# Shaping a helical minibinder against a TNase-like protein

The surface that the binder covers on its target, a TNase-like domain-containing protein from Haematobacter, is largely helical. A stretch rich in leucine and arginine supplies one part of it, and a neighbouring region of loop, strand and helix adds several aromatic side chains. The binder is a 63-residue miniprotein that meets this surface with two helices. All structures and binding effects described here are computed, and however plausible they seem, none has been measured.

Target sequence: MRPVRSGTMFTLLSPPRMLRRALRLRSRLLFLVLLATLGPAGLDMGMAVVKPIHEGNGKTCRIWSVTDGDTLKLACLTRGLVNTRLRGFDTPELFSPGCPSEFARAVAATWLLRWKLWGAEHIEVRIGSRDLYGRSLATVLLDGRPLAAIMVSSGLARAYDGGRRQGWCGGLI

Starting binder sequence: MSPEVRAYLATAEALVDALMRLIERRERRGGGDDEPDEEERRLLARAFMLGPRLHKQAAALAQ

This is the structural model for those sequences.
């Protein structure tokens, strides 16, 4: 290292501390991004192993994945893999949000659904007809309580009976 | 490494880069709750486009 004048020396000594701070922040942000986007798959896998879902006719299903706040995929012993729309409520769109606020609410609603499914001791499902998109419409009870009521009471979902959906964007962002 | 994992990681790095640039820009302006300038708005818009894409890519990897 060549010695430099004192003014230049002060300038050169500052970058290492700022670089270390920036690298730590970047690493923390990257870790949080990876955890927030891949961590859900690990939780869903755990639910598939430990959380049976009872179909009411002696048949069982397992949660394969939670797609968003009102949509999940079930692995059923007799039905195979079923793309499932949860009846009775609507949540913001996770994969096609119209605004950042809708995306944030969609993330929250999706995690609320996971939390409620994981916390329930007894999960019942009634799988009905398909919608226009080929998803099976299903009604779910968590410990005897309608999942729709639980999700709507949170403020992250709206009651929905199959009509026109209301938008989730009306604010500045 | 599969192309899907590579694409996911590239999107994650781009999102983190946009967030880091936004943080640095706001620090240079003294921080606070002031209205974002034009560059900050561009960075926010980029993060908005990258976030949902990253979630979709992650969901596809889990299937």
């Amino acid at each position: 290292m060549r010695p430099v004048r004192s003014g230049t020396m002060f300038t050169l000594l500052s970058p290492p501390r700022m670089l270390r701070r920036a690298l730590r922040l970047r690493s923390r942000l990257l870790f949080l991004v990876l955890l927030a986007t891949l961590g859900p798959a690990g939780l869903d896998m755990g639910m598939a192993v430990v959380k049976p879902i009872h179909e009411g006719n002696g048949k069982t299903c397992r949660i394969w994945s939670v797609t968003d706040g009102d949509t999940l995929k079930l692995a059923c012993l007799t039905r195979g893999l079923v793309n499932t729309r949860l009846r009775g409520f609507d949540t913001p769109e996770l994969f096609s949000p119209g605004c950042p606020s809708e995306f944030a609410r969609a993330v929250a609603a999706t995690w609320l659904l996971r939390w409620k499914l994981w916390g329930a001791e007894h999960i019942e499902v009634r799988i009905g007809s398909r919608d226009l998109y080929g998803r099976s419409l299903a009604t779910v009870l968590l410990d005897g309580r309608p999942l729709a009521a639980i999700m709507v009471s949170s403020g992250l979902a709206r009651a929905y009976d199959g009509g026109r959906r209301q938008g989730w964007c009306g604010g500045l962002i | 490494m599969s192309p899907e994992v590579r694409a996911y990681l590239a999107t994650a790095e781009a999102l983190v880069d946009a967030l880091m640039r936004l943080i640095e820009r706001r620090e240079r302006r003294g921080g606070g709750d002031d209205e974002p300038d034009e560059e900050e708005r561009r960075l926010l818009a980029r993060a908005f486009m990258l976030g949902p894409r990253l979630h979709k890519q992650a969901a596809a990897l889990a299937q």

Each candidate introduces substitutions into the working design, the best binder found up to that point, which is initially the starting sequence.

## L15Q+M20D+A59E

Predicted binding is weaker with L15Q+M20D+A59E. In the working design, Leu15 rests on the target's Val33, Met20 lies against its Ala22, Leu25, Arg26 and Leu29, and Ala59 meets its Phe95. The candidate has no reliable pose. Placing polar or charged groups at these nonpolar contacts is probably costly, although the share of each substitution is unknown.

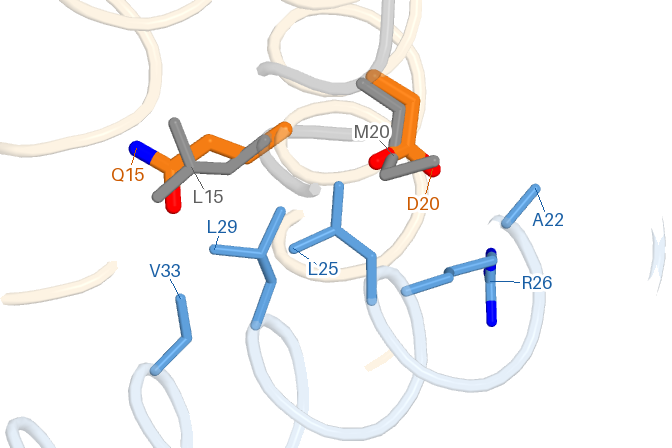
M20D and L15Q are overlaid on the earlier pose near target Ala22, Leu25, Arg26, Leu29 and Val33, with old side chains gray, new ones orange and target residues blue. These views use one predicted model apiece and draw its polar contacts as dashes; the text goes by what most predictions agree on, which may be fewer bonds.

## L15I+E27L

The pair L15I+E27L is predicted to diminish binding. Leucine cannot form the salt bridge that the binder's Glu27 makes with target Arg21, and isoleucine, which branches closer to the backbone than Leu15, may fit target Val33 differently. Either could matter, since the new contacts cannot be established.

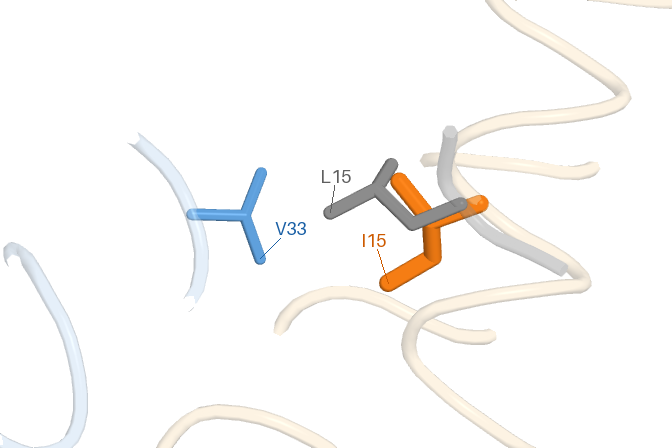
L15I is superimposed on the earlier pose beside target Val33.

## F48I

With F48I alone, predicted affinity falls. Phe48, on the binder's second helix, lies against target Pro100, a common pairing of aromatic and proline rings. The smaller isoleucine may lose this contact without compensation, though the candidate's placement is uncertain.

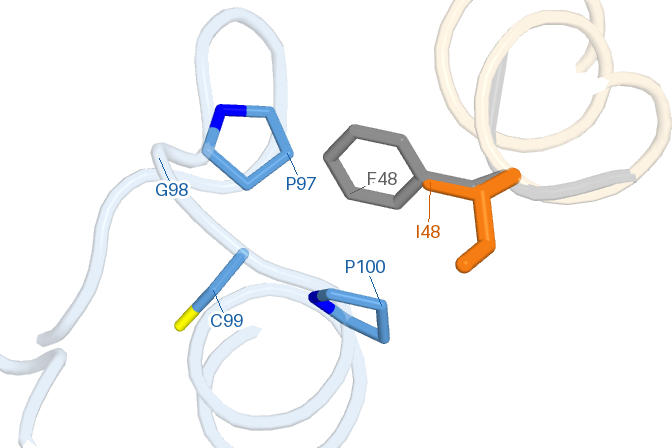
F48I appears on the earlier pose with target Pro97, Gly98, Cys99 and Pro100.

## F48I+P52V+H55Y

Predicted affinity rises sharply with F48I+P52V+H55Y, which becomes the working design. Ile48 has no lasting contact with the target. Val52 keeps the proline's contact with target Phe103 but gives up Pro97. Where His55 touched the target's Thr37 and Phe103, Tyr55 reaches its Leu94 and Val107 and forms a hydrogen bond to its Trp111.

The longer aromatic side chain plausibly fills this region better, and removing a proline may steady the second helix. Because F48I alone is unfavorable, the gain probably depends on one or both of the other substitutions.

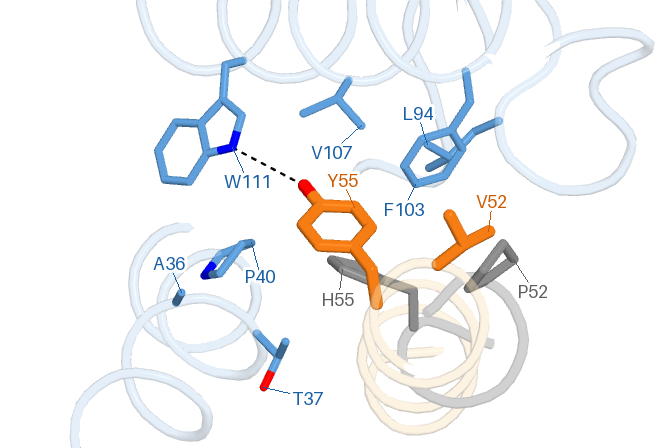
H55Y and P52V are shown among target Thr37, Leu94, Phe103, Val107 and Trp111.

## Y8W

Y8W makes predicted binding much weaker. The binder's Tyr8 nestles against target Leu34 and Leu38 and forms a hydrogen bond to target Thr37. No dependable pose emerges for tryptophan, whose double ring may be too bulky for this site.

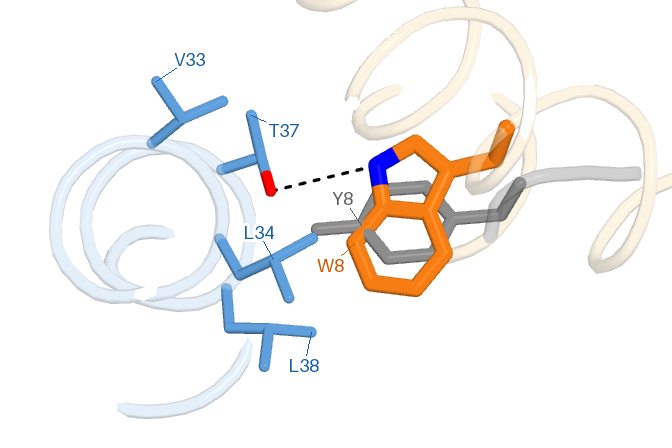
Y8W is drawn beside target Val33, Leu34, Thr37 and Leu38.

## V16R+L19Q+K56R

Predicted affinity falls steeply for V16R+L19Q+K56R. Val16 sits against the target's Arg26, Leu29 and Leu30, Leu19 grazes its Leu29, and Lys56 lies along its Phe95, hydrogen bonding to that residue's backbone. The new arrangement is unresolved, but Arg16 is a reasonable suspect because it brings bulk and positive charge to a nonpolar contact beside a target arginine.

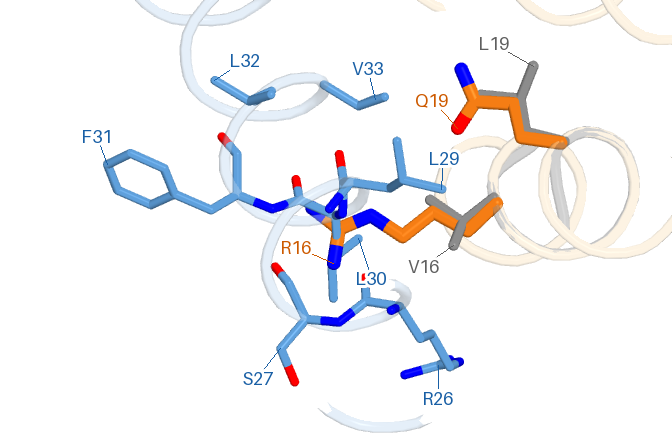
V16R and L19Q are laid onto the earlier pose near target Arg26, Leu29 and Leu30.

## Y8S

The substitution Y8S is predicted to diminish binding greatly, and the complex cannot be modelled with confidence. Serine retains a hydroxyl but is probably too short to reach target Thr37 as tyrosine does, and it has no ring to cover target Leu34 and Leu38.

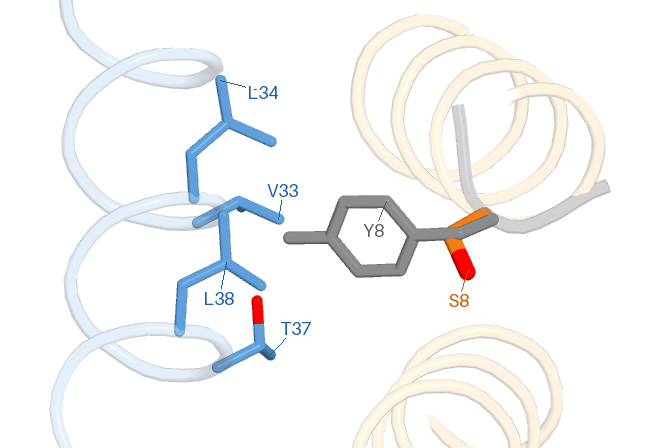
Y8S is placed on the earlier pose alongside target Leu34, Thr37 and Leu38.

## A58F

Predicted binding is far weaker with A58F. The binder's Ala58 presents only a methyl group to target Thr37, which suggests that the two chains approach closely here. A phenyl ring may force them apart, although there is no trustworthy pose to confirm a clash.

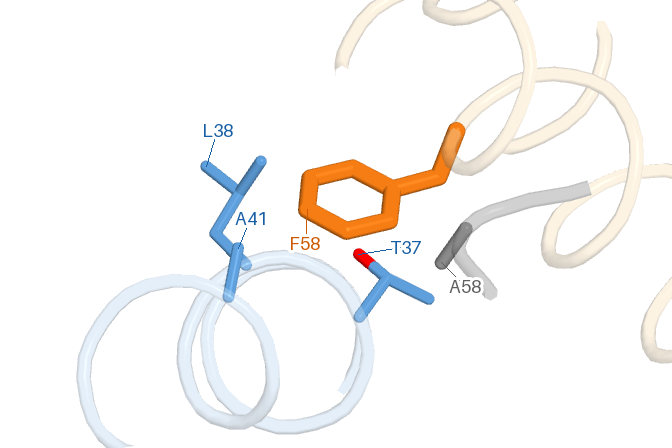
A58F is shown with target Thr37, Leu38 and Ala41.

## Y8F+K56Q

Y8F+K56Q is predicted to boost binding, and both substitutions are carried forward. Phe8 loses the hydrogen bond to target Thr37 but still covers the target's Leu34 and Leu38. Gln56 stays against target Phe95, adds contact with target Phe103, and hydrogen bonds to the backbone of target Leu94, whereas lysine bonded to that of Phe95.

Neither substitution can be credited alone. Taken with the tryptophan and serine results, however, this suggests that binder position 8 suits a single aromatic ring and can do without the hydroxyl.

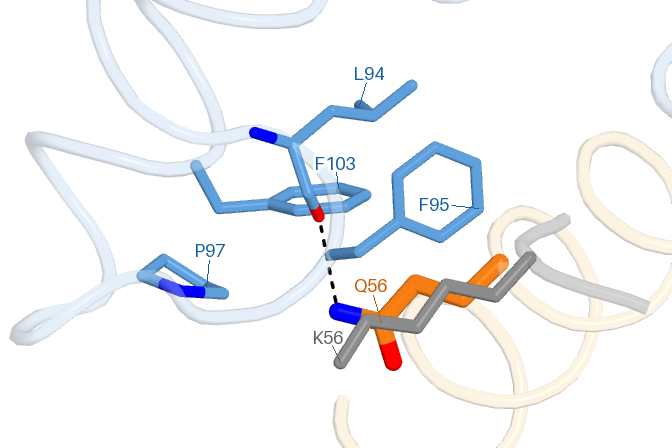
K56Q is drawn with target Leu94, Phe95, Pro97 and Phe103.

## D17R+E27R

With D17R+E27R, predicted affinity falls a long way. The binder's Asp17 lies at the edge of target Arg26, and its Glu27 pairs with target Arg21. Reversing both charges would replace attraction with repulsion, a likely explanation even though the candidate cannot be placed reliably.

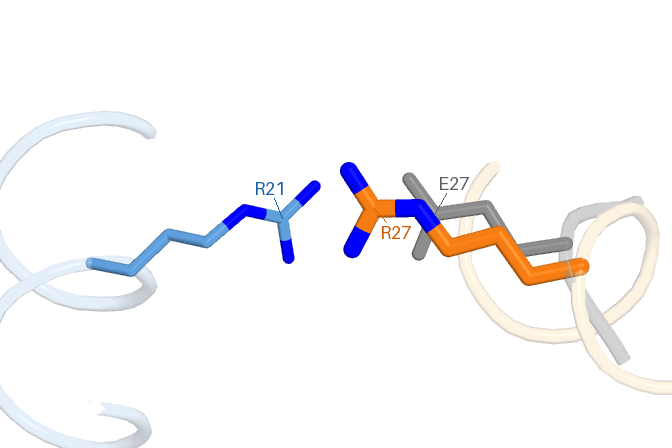
E27R is overlaid on the earlier pose next to target Arg21.

## E13R+M20D

E13R+M20D leaves predicted binding much weaker, with no credible bound arrangement. The first substitution removes the binder's salt bridge from Glu13 to target Arg26. The second puts a short carboxylate where methionine spans target Ala22, Leu25, Arg26 and Leu29. Charge pairing and nonpolar packing therefore probably both suffer.

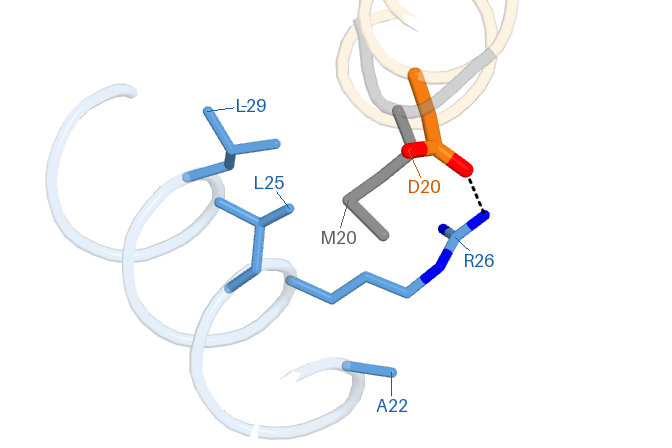
M20D appears among target Ala22, Leu25, Arg26 and Leu29.

## M20V+A59K+Q63T

The combination M20V+A59K+Q63T is predicted to diminish binding severely. Valine is nonpolar but lacks the reach of Met20 across the target helix, and lysine may crowd target Phe95 where Ala59 fits. Threonine also shortens the terminal Gln63, which touches target Thr67 and makes a backbone hydrogen bond to target Lys73. Without a secure pose, these possibilities cannot be separated.

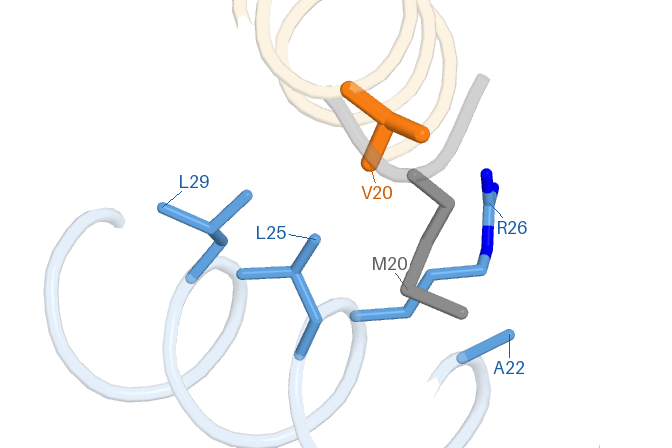
M20V is shown against target Ala22, Leu25, Arg26 and Leu29.

## D17E+I23V+Q57M

Predicted affinity is essentially unchanged by D17E+I23V+Q57M, so the working design is kept. Val23 preserves the isoleucine's contact with target Leu25, Glu17 loses only a marginal contact with target Arg26, and binder position 57 has no steady partner before or after. Elsewhere, the binder's Phe8 and Leu19 gain packing against target Thr37 and Leu29, respectively, without a net benefit.

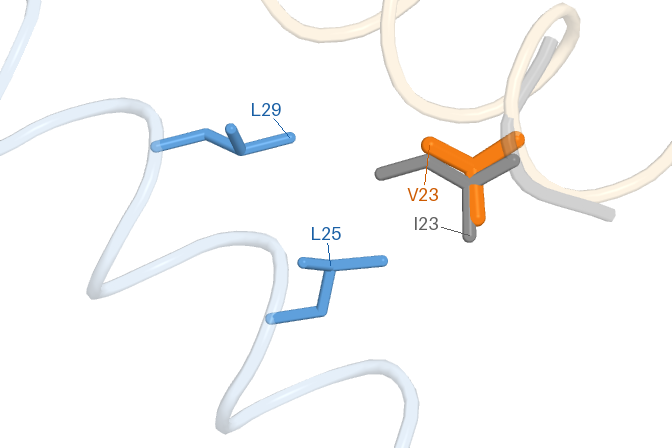
I23V is drawn beside target Leu25 and Leu29.

## A12V+A62W

For A12V+A62W, predicted binding is far weaker. Ala12 only brushes the target's Leu30 and Leu34, and Ala62 its Ala41 and Ser65. Val12 now presses on target Leu34, while Trp62 spreads over target Ala41, Met45 and Ser65. These added contacts do not explain the loss, though the extra bulk might disturb how the helices settle.

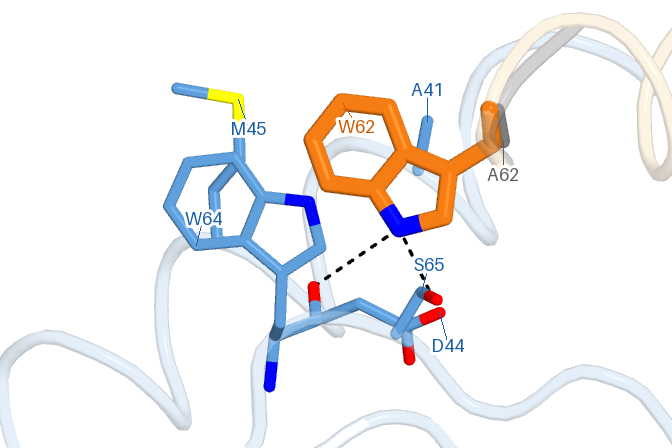
A62W is shown near target Ala41, Met45, Trp64 and Ser65.

## E13R+M20D+V52D

Predicted affinity falls markedly with E13R+M20D+V52D, and the binder's position becomes uncertain. The substitutions around target Arg26 recur, joined by an aspartate where Val52 meets target Phe103. A charge is probably unwelcome against that ring, but E13R+M20D already produces a large loss, so the cost of V52D is unknown.

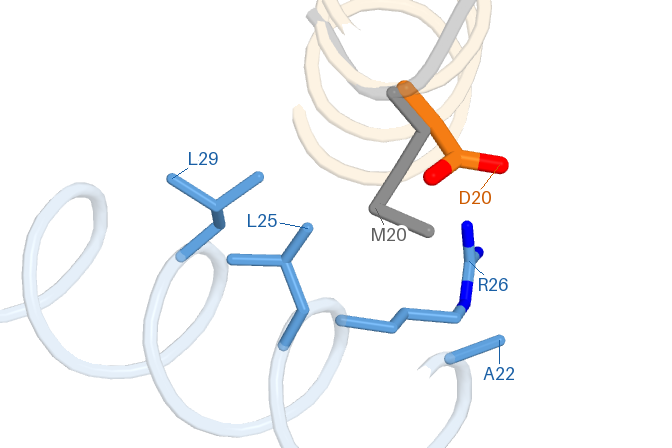
M20D is superimposed on the earlier pose with target Ala22, Leu25, Arg26 and Leu29.

## L54N

Predicted binding is stronger with L54N, which enters the working design. Leu54 rests on target Thr37, whereas Asn54 only skims the target's Val33 and Thr37. Meanwhile, the binder's Phe8 gains contact with that same threonine. The improvement belongs to this substitution, but its mechanism is less certain: a smaller, polar side chain may let the first helix sit more closely.

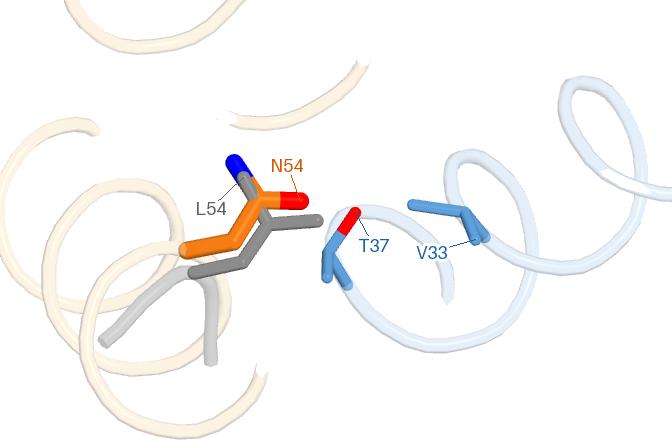
L54N appears beside target Val33 and Thr37.

## L19A

L19A is predicted to diminish binding substantially, leaving no well-defined pose. The binder's Leu19 makes only glancing contact with target Leu29, too little to account for the result. It may instead support the binder's own fold or position neighbouring interface residues.

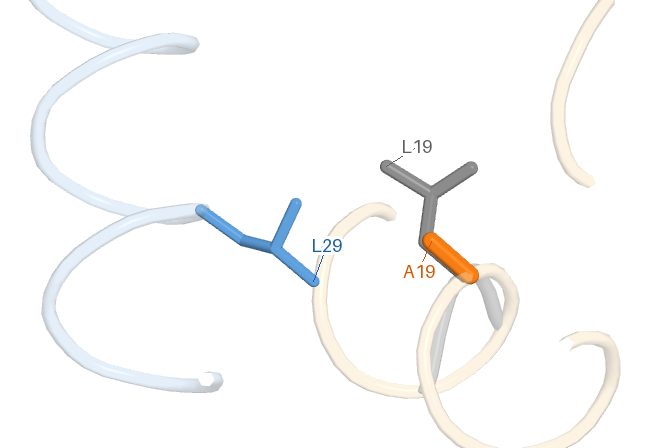
L19A is laid onto the earlier pose next to target Leu29.

## N54Y+Y55V

With N54Y+Y55V, predicted binding is much weaker. In the working design, Tyr55 contacts the target's Thr37, Leu94, Phe103 and Val107, a span that valine is unlikely to cover. Tyrosine at binder position 54 also adds bulk beside target Val33 and Thr37. Both may contribute, although the candidate's contacts remain undetermined.

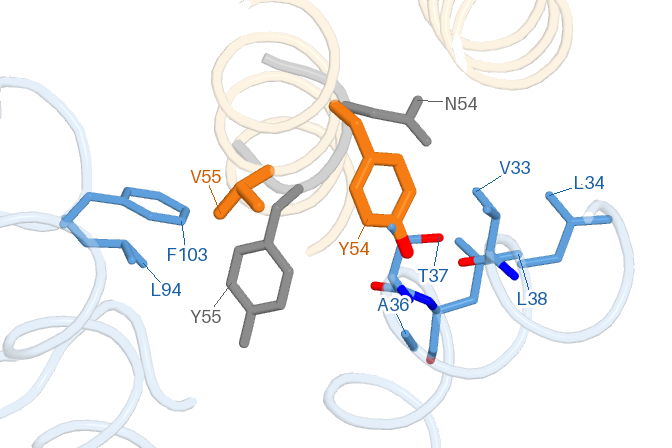
Y55V and N54Y are overlaid on the earlier pose near target Val33, Thr37, Leu94 and Phe103.

## P36G+N54L+Q57M

Predicted affinity falls with P36G+N54L+Q57M. Binder positions 36 and 57 make no persistent target contact in either form, while Leu54 returns to target Thr37. The loss is consistent with undoing L54N, although a more flexible loop containing Gly36 could also play a part.

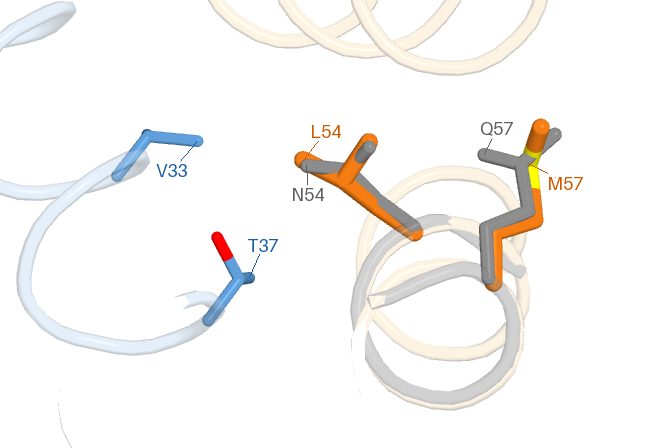
N54L and Q57M are drawn with target Val33 and Thr37.

## The resulting design

The best design overall carries Y8F+F48I+P52V+L54N+H55Y+K56Q. Its predicted binding is far stronger than that of the starting sequence, and its interface is modelled with confidence.

Final binder sequence: MSPEVRAFLATAEALVDALMRLIERRERRGGGDDEPDEEERRLLARAIMLGVRNYQQAAALAQ

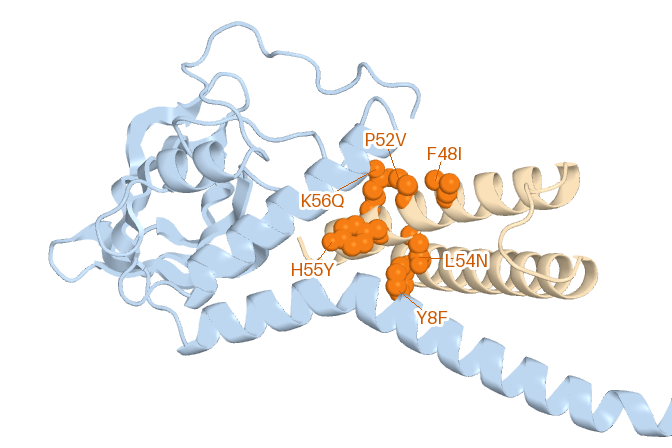
The whole complex shows the target in pale blue and the binder in pale orange, with side chains that differ from the start as orange spheres.

## What the target wants from a binder

On the binder's first helix, the predictions favor a nonpolar face with nearby acids. Phe8 covers target Leu34, Thr37 and Leu38, while the binder's Leu15, Val16, Met20 and Ile23 follow the target helix from Val33 back to Ala22. Glu27 pairs with target Arg21, and the binder's Leu19 is worth retaining despite its slight contact.

On the second helix, they favor Tyr55 bridging target Thr37, Leu94, Phe103 and Val107, Val52 against target Phe103, and Gln56 hydrogen bonding to the target backbone at Leu94 and Phe95. Asparagine is preferred to leucine at binder position 54, and alanine suits the close contacts at 58 and 59.

Single substitutions argue against tryptophan or serine at binder position 8, alanine at 19 and phenylalanine at 58. With less certainty about individual residues, the combined substitutions argue against positive charges facing the target's arginines, polar or shortened side chains on the first helix's nonpolar face, and added bulk at positions 12 and 62.